The most distinctive residue of this site on acyl carrier protein is the serine of an Asp-Ser-Leu motif, which in this family carries the phosphopantetheine arm. A nanobody directed at the surrounding surface was altered one variant at a time, each built on the best design so far, the current lead. All structures and outcomes were computed rather than measured, so every effect on binding is a prediction.

Target, acyl carrier protein from Anaplasmataceae: MEGDEARMGANGLSPNGGSSSANVSEDVRATVLEAVVDCLKLKDEQKQSLSGTTNLAKDFNLDSLDFVDLIMSLEERFSIEISDEEAQKLETIDDICKYIEGKSGAA

Starting nanobody: EVQLLESGGGLVQPGGSLRLSCAASGRTLSTAGVAWFRQAPGKERELVSEIRRDGNIEYADSVKGRFTISRDNSKNTLYLQMNSLKPEDTAVYYCNAAYIIDGRFAIYWGQGTLVTVSS

Folding the sequences together gives this model.
Amino acid sequence: MEGDEARMGANGLSPNGGSSSANVSEDVRATVLEAVVDCLKLKDEQKQSLSGTTNLAKDFNLDSLDFVDLIMSLEERFSIEISDEEAQKLETIDDICKYIEGKSGAA
Amino acid sequence: EVQLLESGGGLVQPGGSLRLSCAASGRTLSTAGVAWFRQAPGKERELVSEIRRDGNIEYADSVKGRFTISRDNSKNTLYLQMNSLKPEDTAVYYCNAAYIIDGRFAIYWGQGTLVTVSS
Repeated sequence: MEGDEARMGANGLSPNGGSSSANVSEDVRATVLEAVVDCLKLKDEQKQSLSGTTNLAKDFNLDSLDFVDLIMSLEERFSIEISDEEAQKLETIDDICKYIEGKSGAA
Repeated sequence: EVQLLESGGGLVQPGGSLRLSCAASGRTLSTAGVAWFRQAPGKERELVSEIRRDGNIEYADSVKGRFTISRDNSKNTLYLQMNSLKPEDTAVYYCNAAYIIDGRFAIYWGQGTLVTVSS
């Protein structure tokens, strides 16, 4: 009695090209947002204000070491290395997502 | 450009002491969050101790009462005094400094110094 058998294109055996790429980007974004919320201990109102353009240093009152925790969490969750130089370029949620998507494409 | 150079690692017997140093160049540590991390063989890198930018100091539970973090701003150097060392403290110890510069985070790591606690 399985009413909800497939939502990710299993129901549509034909359309499979674009769904895998879109699913990876949404999976990356969801994981990044989870890491940001966990490491920065964001409250519900702060979670609702998160967007791709949210600037981590400017939009939250963070200690610089909170960013270290975030980078280490991202490295663990995505099984990647983020060099000091690369980390310095990650200002927004979109920056992080784009970086990780580029890394997975390179892998 | 910030560089961090650790020193003071070595071989020591259980119950012994070591003092690790981390000399910074390029920017003062006084405006950074600073920390010591360690990575034991086969384990994840873990926080040992930190001095946050507001001056608050934290220690991992496993080292409380035995390790002391300190910073000498006149020498631009971070220290870790390690007393009552145990075999479980064997690891590569890394110095870490993190800044907020012009609304951006900047993270710097040292190369690590090996501490071995063994008879």

Numbering runs sequentially along each chain, not by an antibody scheme, making that serine Ser64. In the starting model, the nanobody's CDR2 loop faced the target's acidic Asp63 and Asp66, CDR3 covered target Ser64 and Phe67, and the framework lay against target Val68 and Met72.

## Variant 1: Ala98 and Arg104

Threonine in place of the nanobody's Ala98, with serine in place of Arg104, was predicted to destabilize the complex greatly. Thr98 kept the backbone hydrogen bond to target Ser64 but shifted its packing from target Leu65 to Val68. Ser104 reduced a salt bridge with target Glu91 to a hydrogen bond. The branched threonine may have crowded the interface, though neither change was tested alone.

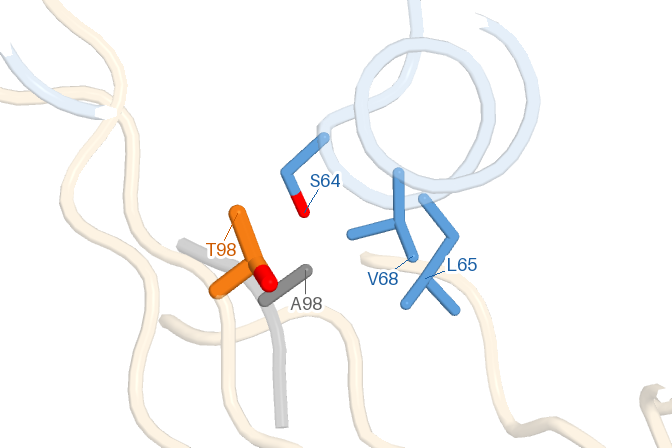
Threonine in place of Ala98 near target Ser64, Leu65 and Val68, with the old side chain gray, the new one orange and target residues blue. These views use one predicted model apiece and draw its polar contacts as dashes; the text counts only contacts that most of the models share.

## Variant 2: Arg52 and Arg104

Asparagine in place of Arg52 and lysine in place of Arg104 left predicted binding about the same, and neither was kept. Lysine preserved the salt bridge to target Glu91. Asn52 gave up the bridges to target Asp63 and Asp66, suggesting that these charge pairs contributed little overall.

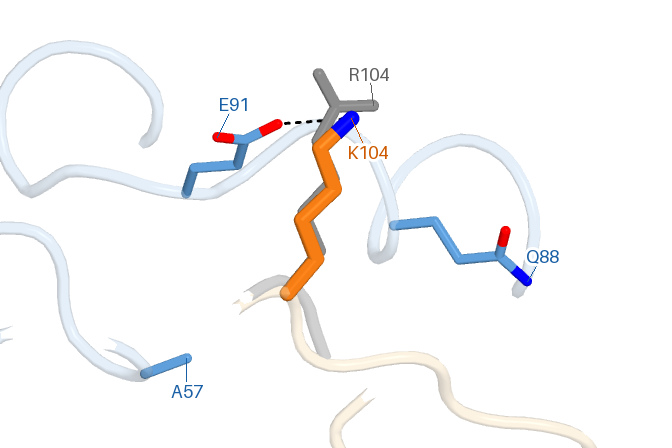
Lysine in place of Arg104 near target Ala57, Gln88 and Glu91.

## Variant 3: Tyr99 and Arg104

With lysine in place of Tyr99 and tyrosine in place of Arg104, the nanobody was expected to be a weaker binder. Tyr104 rested against target Gln88 and Glu91 without a salt bridge. Position 99 only grazed target Ser64 before and after, so any effect there was probably indirect.

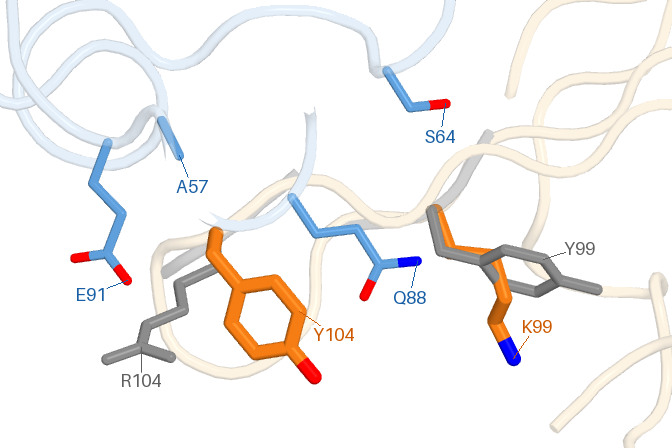
Tyrosine in place of Arg104 and lysine in place of Tyr99, with target Ser64, Gln88 and Glu91.

## Variant 4: Tyr99 and Ile107

Isoleucine in place of Tyr99 and proline in place of Ile107 were predicted to destabilize the complex severely. Ile107 had covered target Phe67 and Val68, but the variant could not be placed reliably. Proline restricts the backbone and may have distorted CDR3.

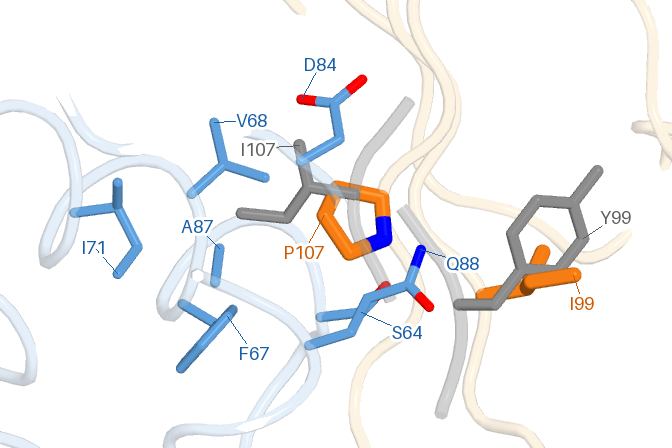
Proline in place of Ile107 and isoleucine in place of Tyr99, with target Ser64, Phe67, Val68 and Ile71.

## Variant 5: Ala98 and Arg104

A much weaker binder was expected from asparagine in place of both Ala98 and Arg104. No dependable binding geometry emerged. Ala98 had nestled against target Ser64 and Leu65, where a larger polar group plausibly fitted poorly, although the charge facing target Glu91 was also removed.

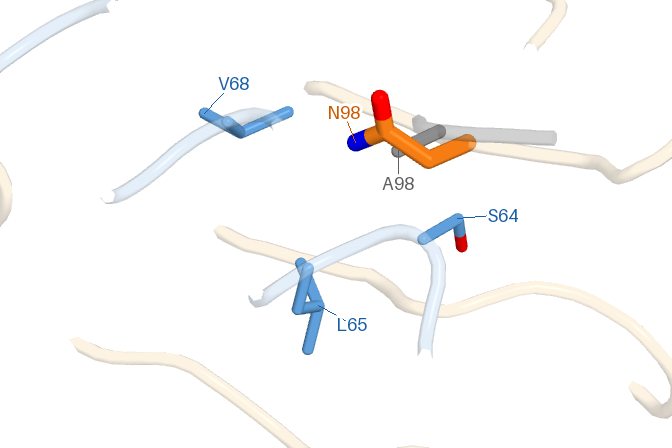
Asparagine in place of Ala98 near target Ser64, Leu65 and Val68.

## Variant 6: Arg53 and Ile100

Serine in place of Arg53 and histidine in place of Ile100 were predicted to stabilize the complex, and this variant became the current lead. Ser53 kept the backbone hydrogen bond to target Asp63 and replaced arginine's packing with hydrogen bonds to target Asp63 and Ser64. Position 100 moved its contact from target Ser64 to Ala57. A short hydroxyl side chain seemed well suited to this polar spot, but either change could have supplied the gain.

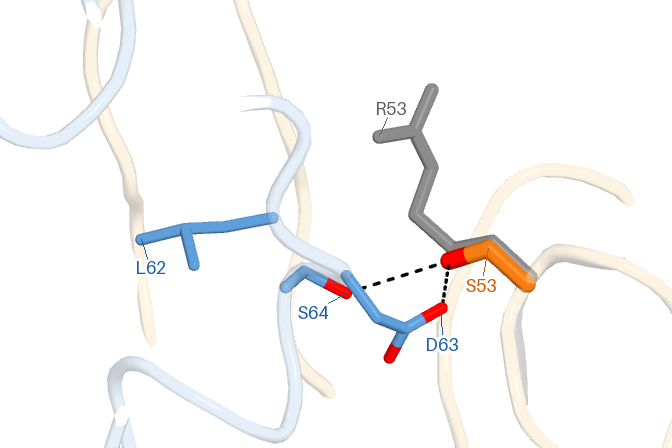
Serine in place of Arg53 near target Leu62, Asp63 and Ser64.

## Variant 7: Arg52 and Ile107

Threonine in place of Arg52, with lysine in place of Ile107, was expected to give a far weaker binder than the current lead. Its position on the target was uncertain. Ile107 had touched target Phe67, Val68 and Ile71. Since losing Arg52 was tolerated in variant 2, putting a charge on this hydrophobic patch was the likelier cause.

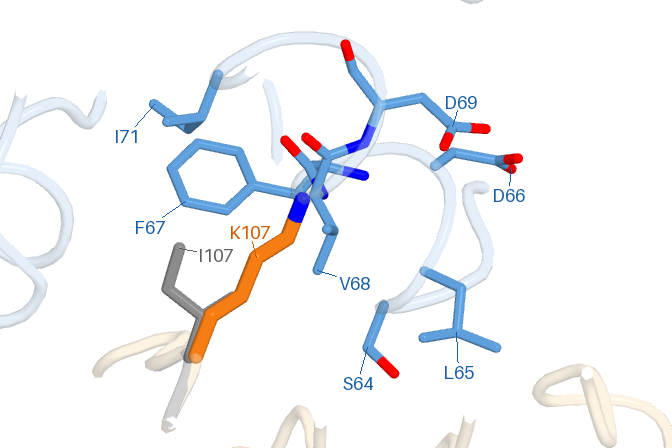
Lysine in place of Ile107, overlaid on the earlier design's pose, near target Phe67, Val68 and Ile71.

## Variant 8: His100 and Arg104

Predicted stability hardly moved with asparagine in place of His100 and tyrosine in place of Arg104, so the current lead stayed. Tyr104 traded a hydrogen bond to target Gln88's backbone and the salt bridge to target Glu91 for packing against both. New hydrogen bonds may have compensated, from Asn100 to the backbone of target Ala57 and from the backbone of nanobody Gly103 to target Asn55.

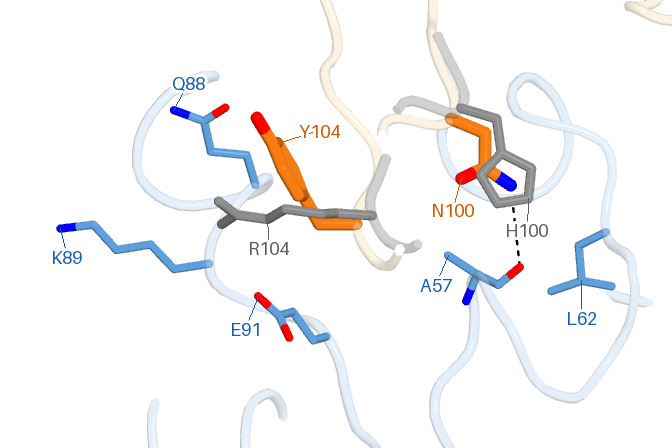
Tyrosine in place of Arg104 and asparagine in place of His100, with target Ala57, Gln88 and Glu91.

## Variant 9: Asn96 and Tyr108

Valine in place of Asn96 and histidine in place of Tyr108 were expected to make a stronger binder, and both were carried into the current lead. The contacts did not explain why. Val96 touched target Val68 less than asparagine had, His108 merely brushed target Asp84, and nanobody Arg104 lost its salt bridge to target Glu91.

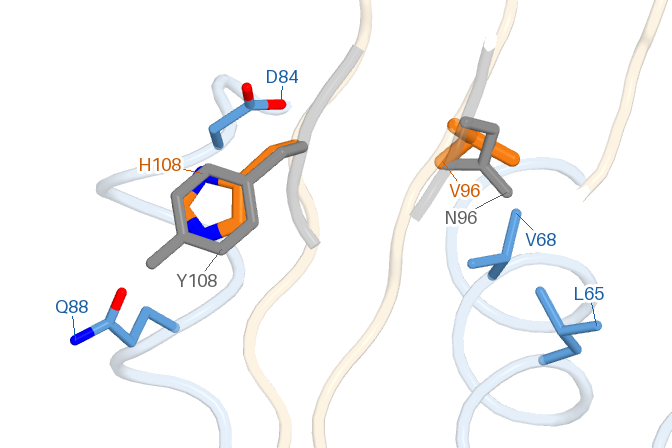
Valine in place of Asn96 and histidine in place of Tyr108, with target Val68, Asp84 and Gln88.

## Variant 10: Arg104 and Phe105

Tryptophan in place of Arg104 and tyrosine in place of Phe105 were predicted to destabilize the complex sharply. Phe105 had sat among target Leu56, Ala57, Leu62, Ser64 and Phe67. Tyrosine gained a hydrogen bond to the Leu62 backbone but lost Leu56, suggesting that its hydroxyl displaced the ring in a largely nonpolar pocket. Trp104 also made little contact, and nanobody His100 left target Ala57.

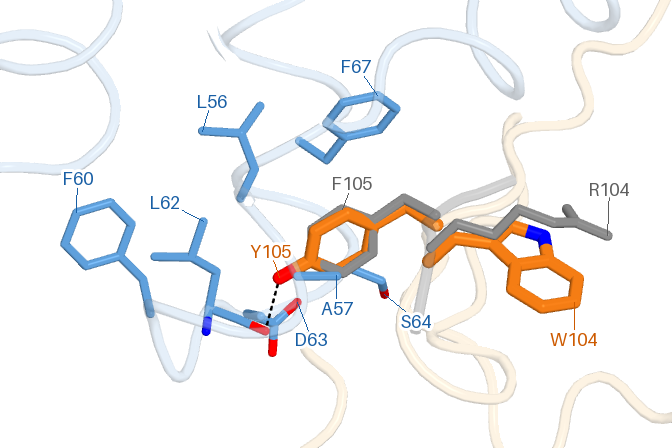
Tyrosine in place of Phe105 and tryptophan in place of Arg104, with target Leu56, Ala57, Leu62 and Phe67.

## Variant 11: Ser53 and Ala98

With glycine in place of Ser53 and leucine in place of Ala98, a much weaker binder was expected. Gly53 lost the hydrogen bonds to target Asp63 and Ser64. Leu98 reached target Leu65 and Phe67 but forfeited its backbone bond to Ser64, while nanobody Ile107 slipped off target Ile71. The added packing apparently could not repay those losses.

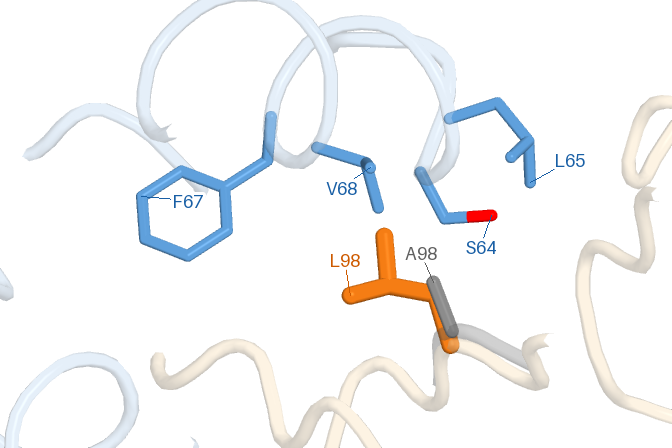
Leucine in place of Ala98 near target Ser64, Leu65, Phe67 and Val68.

## Variant 12: Arg52 and Phe105

Methionine in place of Arg52 and glycine in place of Phe105 were predicted to destabilize the complex greatly. The model gave no trustworthy arrangement. Removing the ring probably emptied the pocket lined by target Leu56, Leu62 and Phe67, though methionine may have contributed.

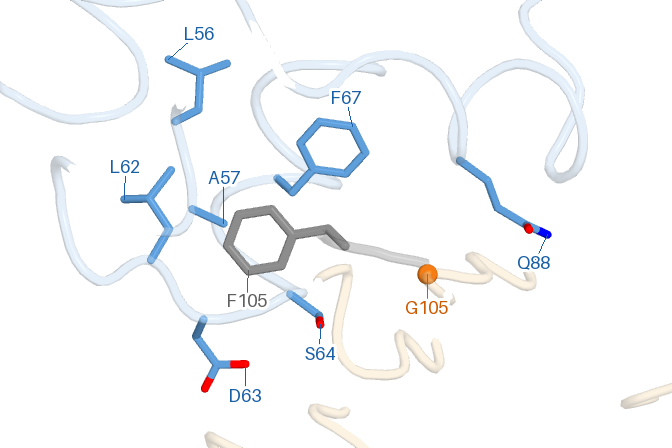
Glycine in place of Phe105 near target Leu56, Ala57, Leu62 and Phe67.

## Variant 13: Gly33 and Tyr99

Isoleucine in place of Gly33, with leucine in place of Tyr99, was expected to yield a far weaker binder. Its contacts could not be assigned with confidence. Gly33, in CDR1, had come close enough to hydrogen-bond to target Ser64 through its backbone, perhaps leaving no room for a branched side chain.

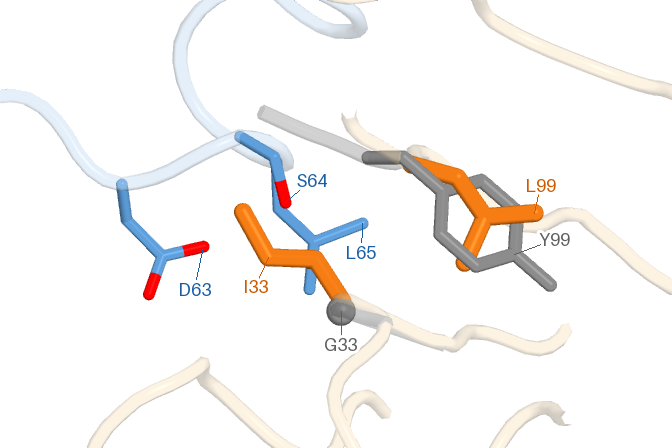
Isoleucine in place of Gly33 and leucine in place of Tyr99, overlaid on the earlier design's pose, with target Asp63, Ser64 and Leu65.

## Variant 14: Arg104 and His108

Asparagine in place of Arg104 and leucine in place of His108 were predicted to destabilize the complex. Asn104 added a hydrogen bond to target Glu91, and position 108 still only skimmed target Asp84. The cost may have arisen elsewhere: although nanobody Ala98 gained contact with target Leu65, Gly33 lost its bond to target Ser64 and His100 left target Ala57.

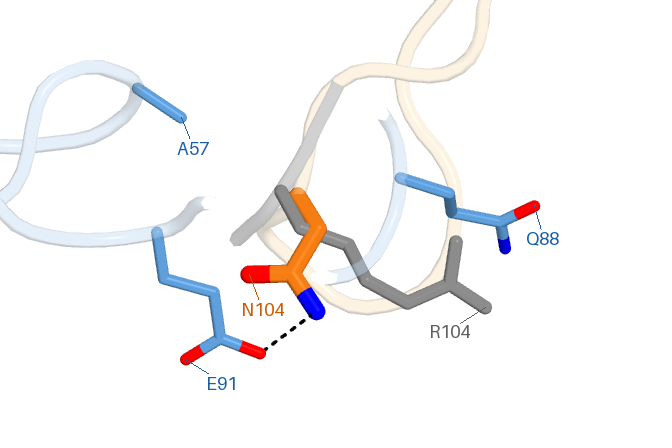
Asparagine in place of Arg104 near target Ala57, Gln88 and Glu91.

## Variant 15: Gly33 and Ser53

Phenylalanine in place of Gly33 and arginine in place of Ser53 were expected to make a much weaker binder. No convincing placement was found. Restoring arginine removed the hydroxyl that had bonded to target Asp63 and Ser64, but the starting design had accommodated it, making the bulky ring the stronger suspect.

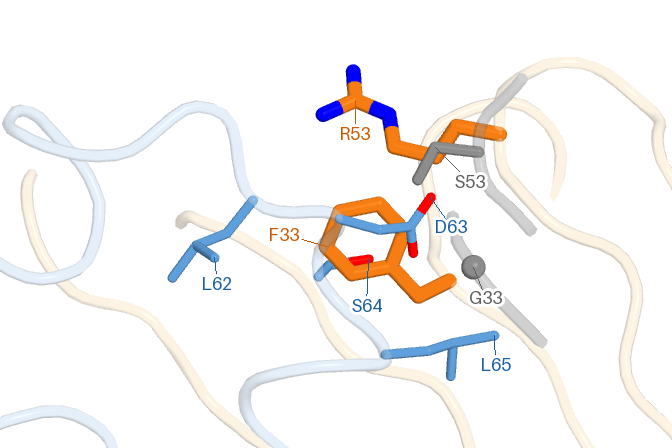
Arginine in place of Ser53 and phenylalanine in place of Gly33, overlaid on the earlier design's pose, with target Asp63, Ser64 and Leu65.

## Variant 16: Ile51 and Ala106

Methionine in place of Ile51, together with proline in place of Ala106, was predicted to destabilize the complex. Their faint contacts with target Leu65 and Gln88 were unchanged, so the effect seemed indirect. Nanobody Ser53 lost its bond to target Ser64, Phe105 lost target Leu56, and Glu50 approached the like-charged target Asp69, although Arg104 regained its bridge to target Glu91.

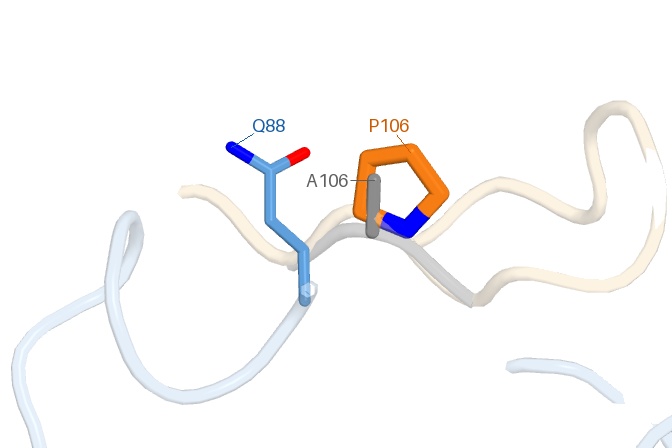
Proline in place of Ala106 near target Gln88.

## Variant 17: Arg52 and Arg104

Asparagine in place of Arg52 and glycine in place of Arg104 made no clear difference to predicted binding and were not kept. Asn52 still touched target Asp63 but formed no salt bridges, and nanobody Ser53 lost its bond to target Ser64. CDR3 may have compensated: His100 left target Ala57 to bond with the backbone of target Leu62, Ile101 met target Gln88, and Gly103 bonded to target Asn55.

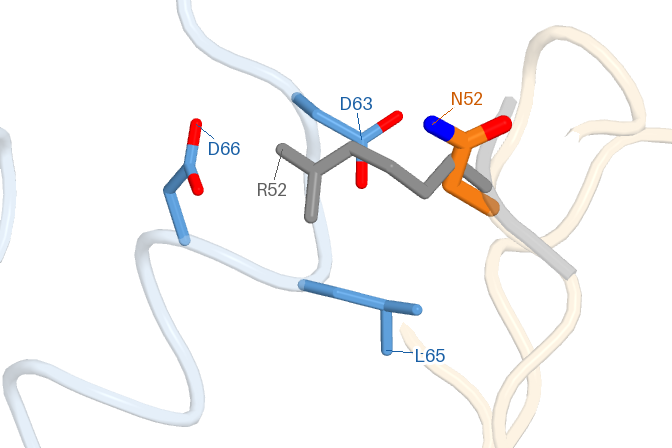
Asparagine in place of Arg52 near target Asp63, Leu65 and Asp66.

## Variant 18: Gly33 and Ile51

Histidine in place of Gly33 and methionine in place of Ile51 were predicted to destabilize the complex severely. His33 pressed against target Asp63 and Leu65 and lost the backbone bond to target Ser64, while Met51 made no consistent contact. Nanobody Arg52 lost its packing on target Asp63 and its bridge to target Asp66, and Ser53 lost its backbone bond to target Asp63, as though the ring had wedged CDR2 away.

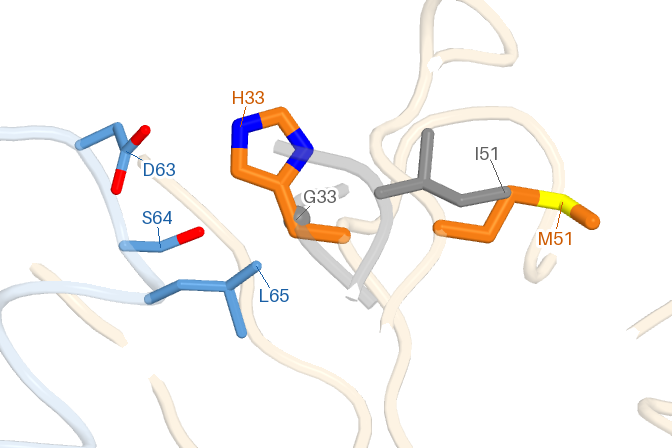
Histidine in place of Gly33 and methionine in place of Ile51, with target Asp63, Ser64 and Leu65.

## The resulting design

Variant 9 was the best overall and was expected to be a much stronger binder than the start, with a confidently modeled interface. It carried serine in place of Arg53, valine in place of Asn96, histidine in place of Ile100 and histidine in place of Tyr108.

Final nanobody: EVQLLESGGGLVQPGGSLRLSCAASGRTLSTAGVAWFRQAPGKERELVSEIRSDGNIEYADSVKGRFTISRDNSKNTLYLQMNSLKPEDTAVYYCVAAYHIDGRFAIHWGQGTLVTVSS

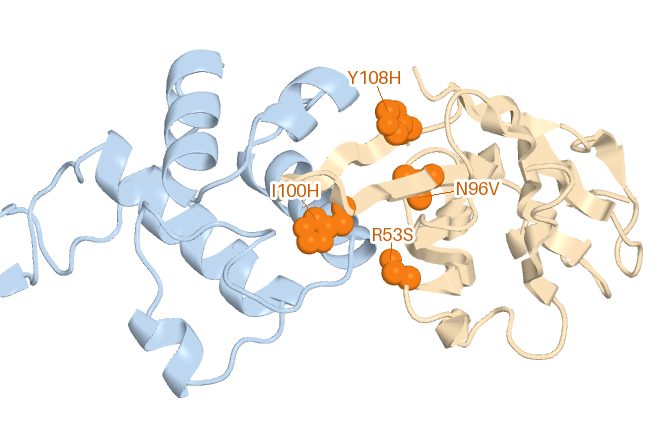
The whole final complex, with the target pale blue, the nanobody pale orange and side chains that differ from the start as orange spheres.

## What the target wants

The predictions favored small nanobody residues around target Asp63 and Ser64: glycine at 33 and alanine at 98, bonding through their backbones, and serine at 53, adding its hydroxyl. They also favored nonpolar cover nearby, with Phe105 in the pocket of target Leu56, Leu62 and Phe67, and Ile107 on target Phe67, Val68 and Ile71. Framework Phe37 and Trp109 covered target Val68 and Met72 but were never varied. Because changes came in pairs, these preferences remain inferences.

Salt bridges seemed less important, since nanobody positions 52 and 104 could lose their charges together with little predicted effect. Val96 and His108 were favored as a pair, for unclear reasons. The models argued against added bulk at 33 or 98, tyrosine or glycine at 105, lysine at 107, and proline at 106 or 107. Replacing Tyr99 also accompanied a predicted loss every time, despite its slight contact with the target.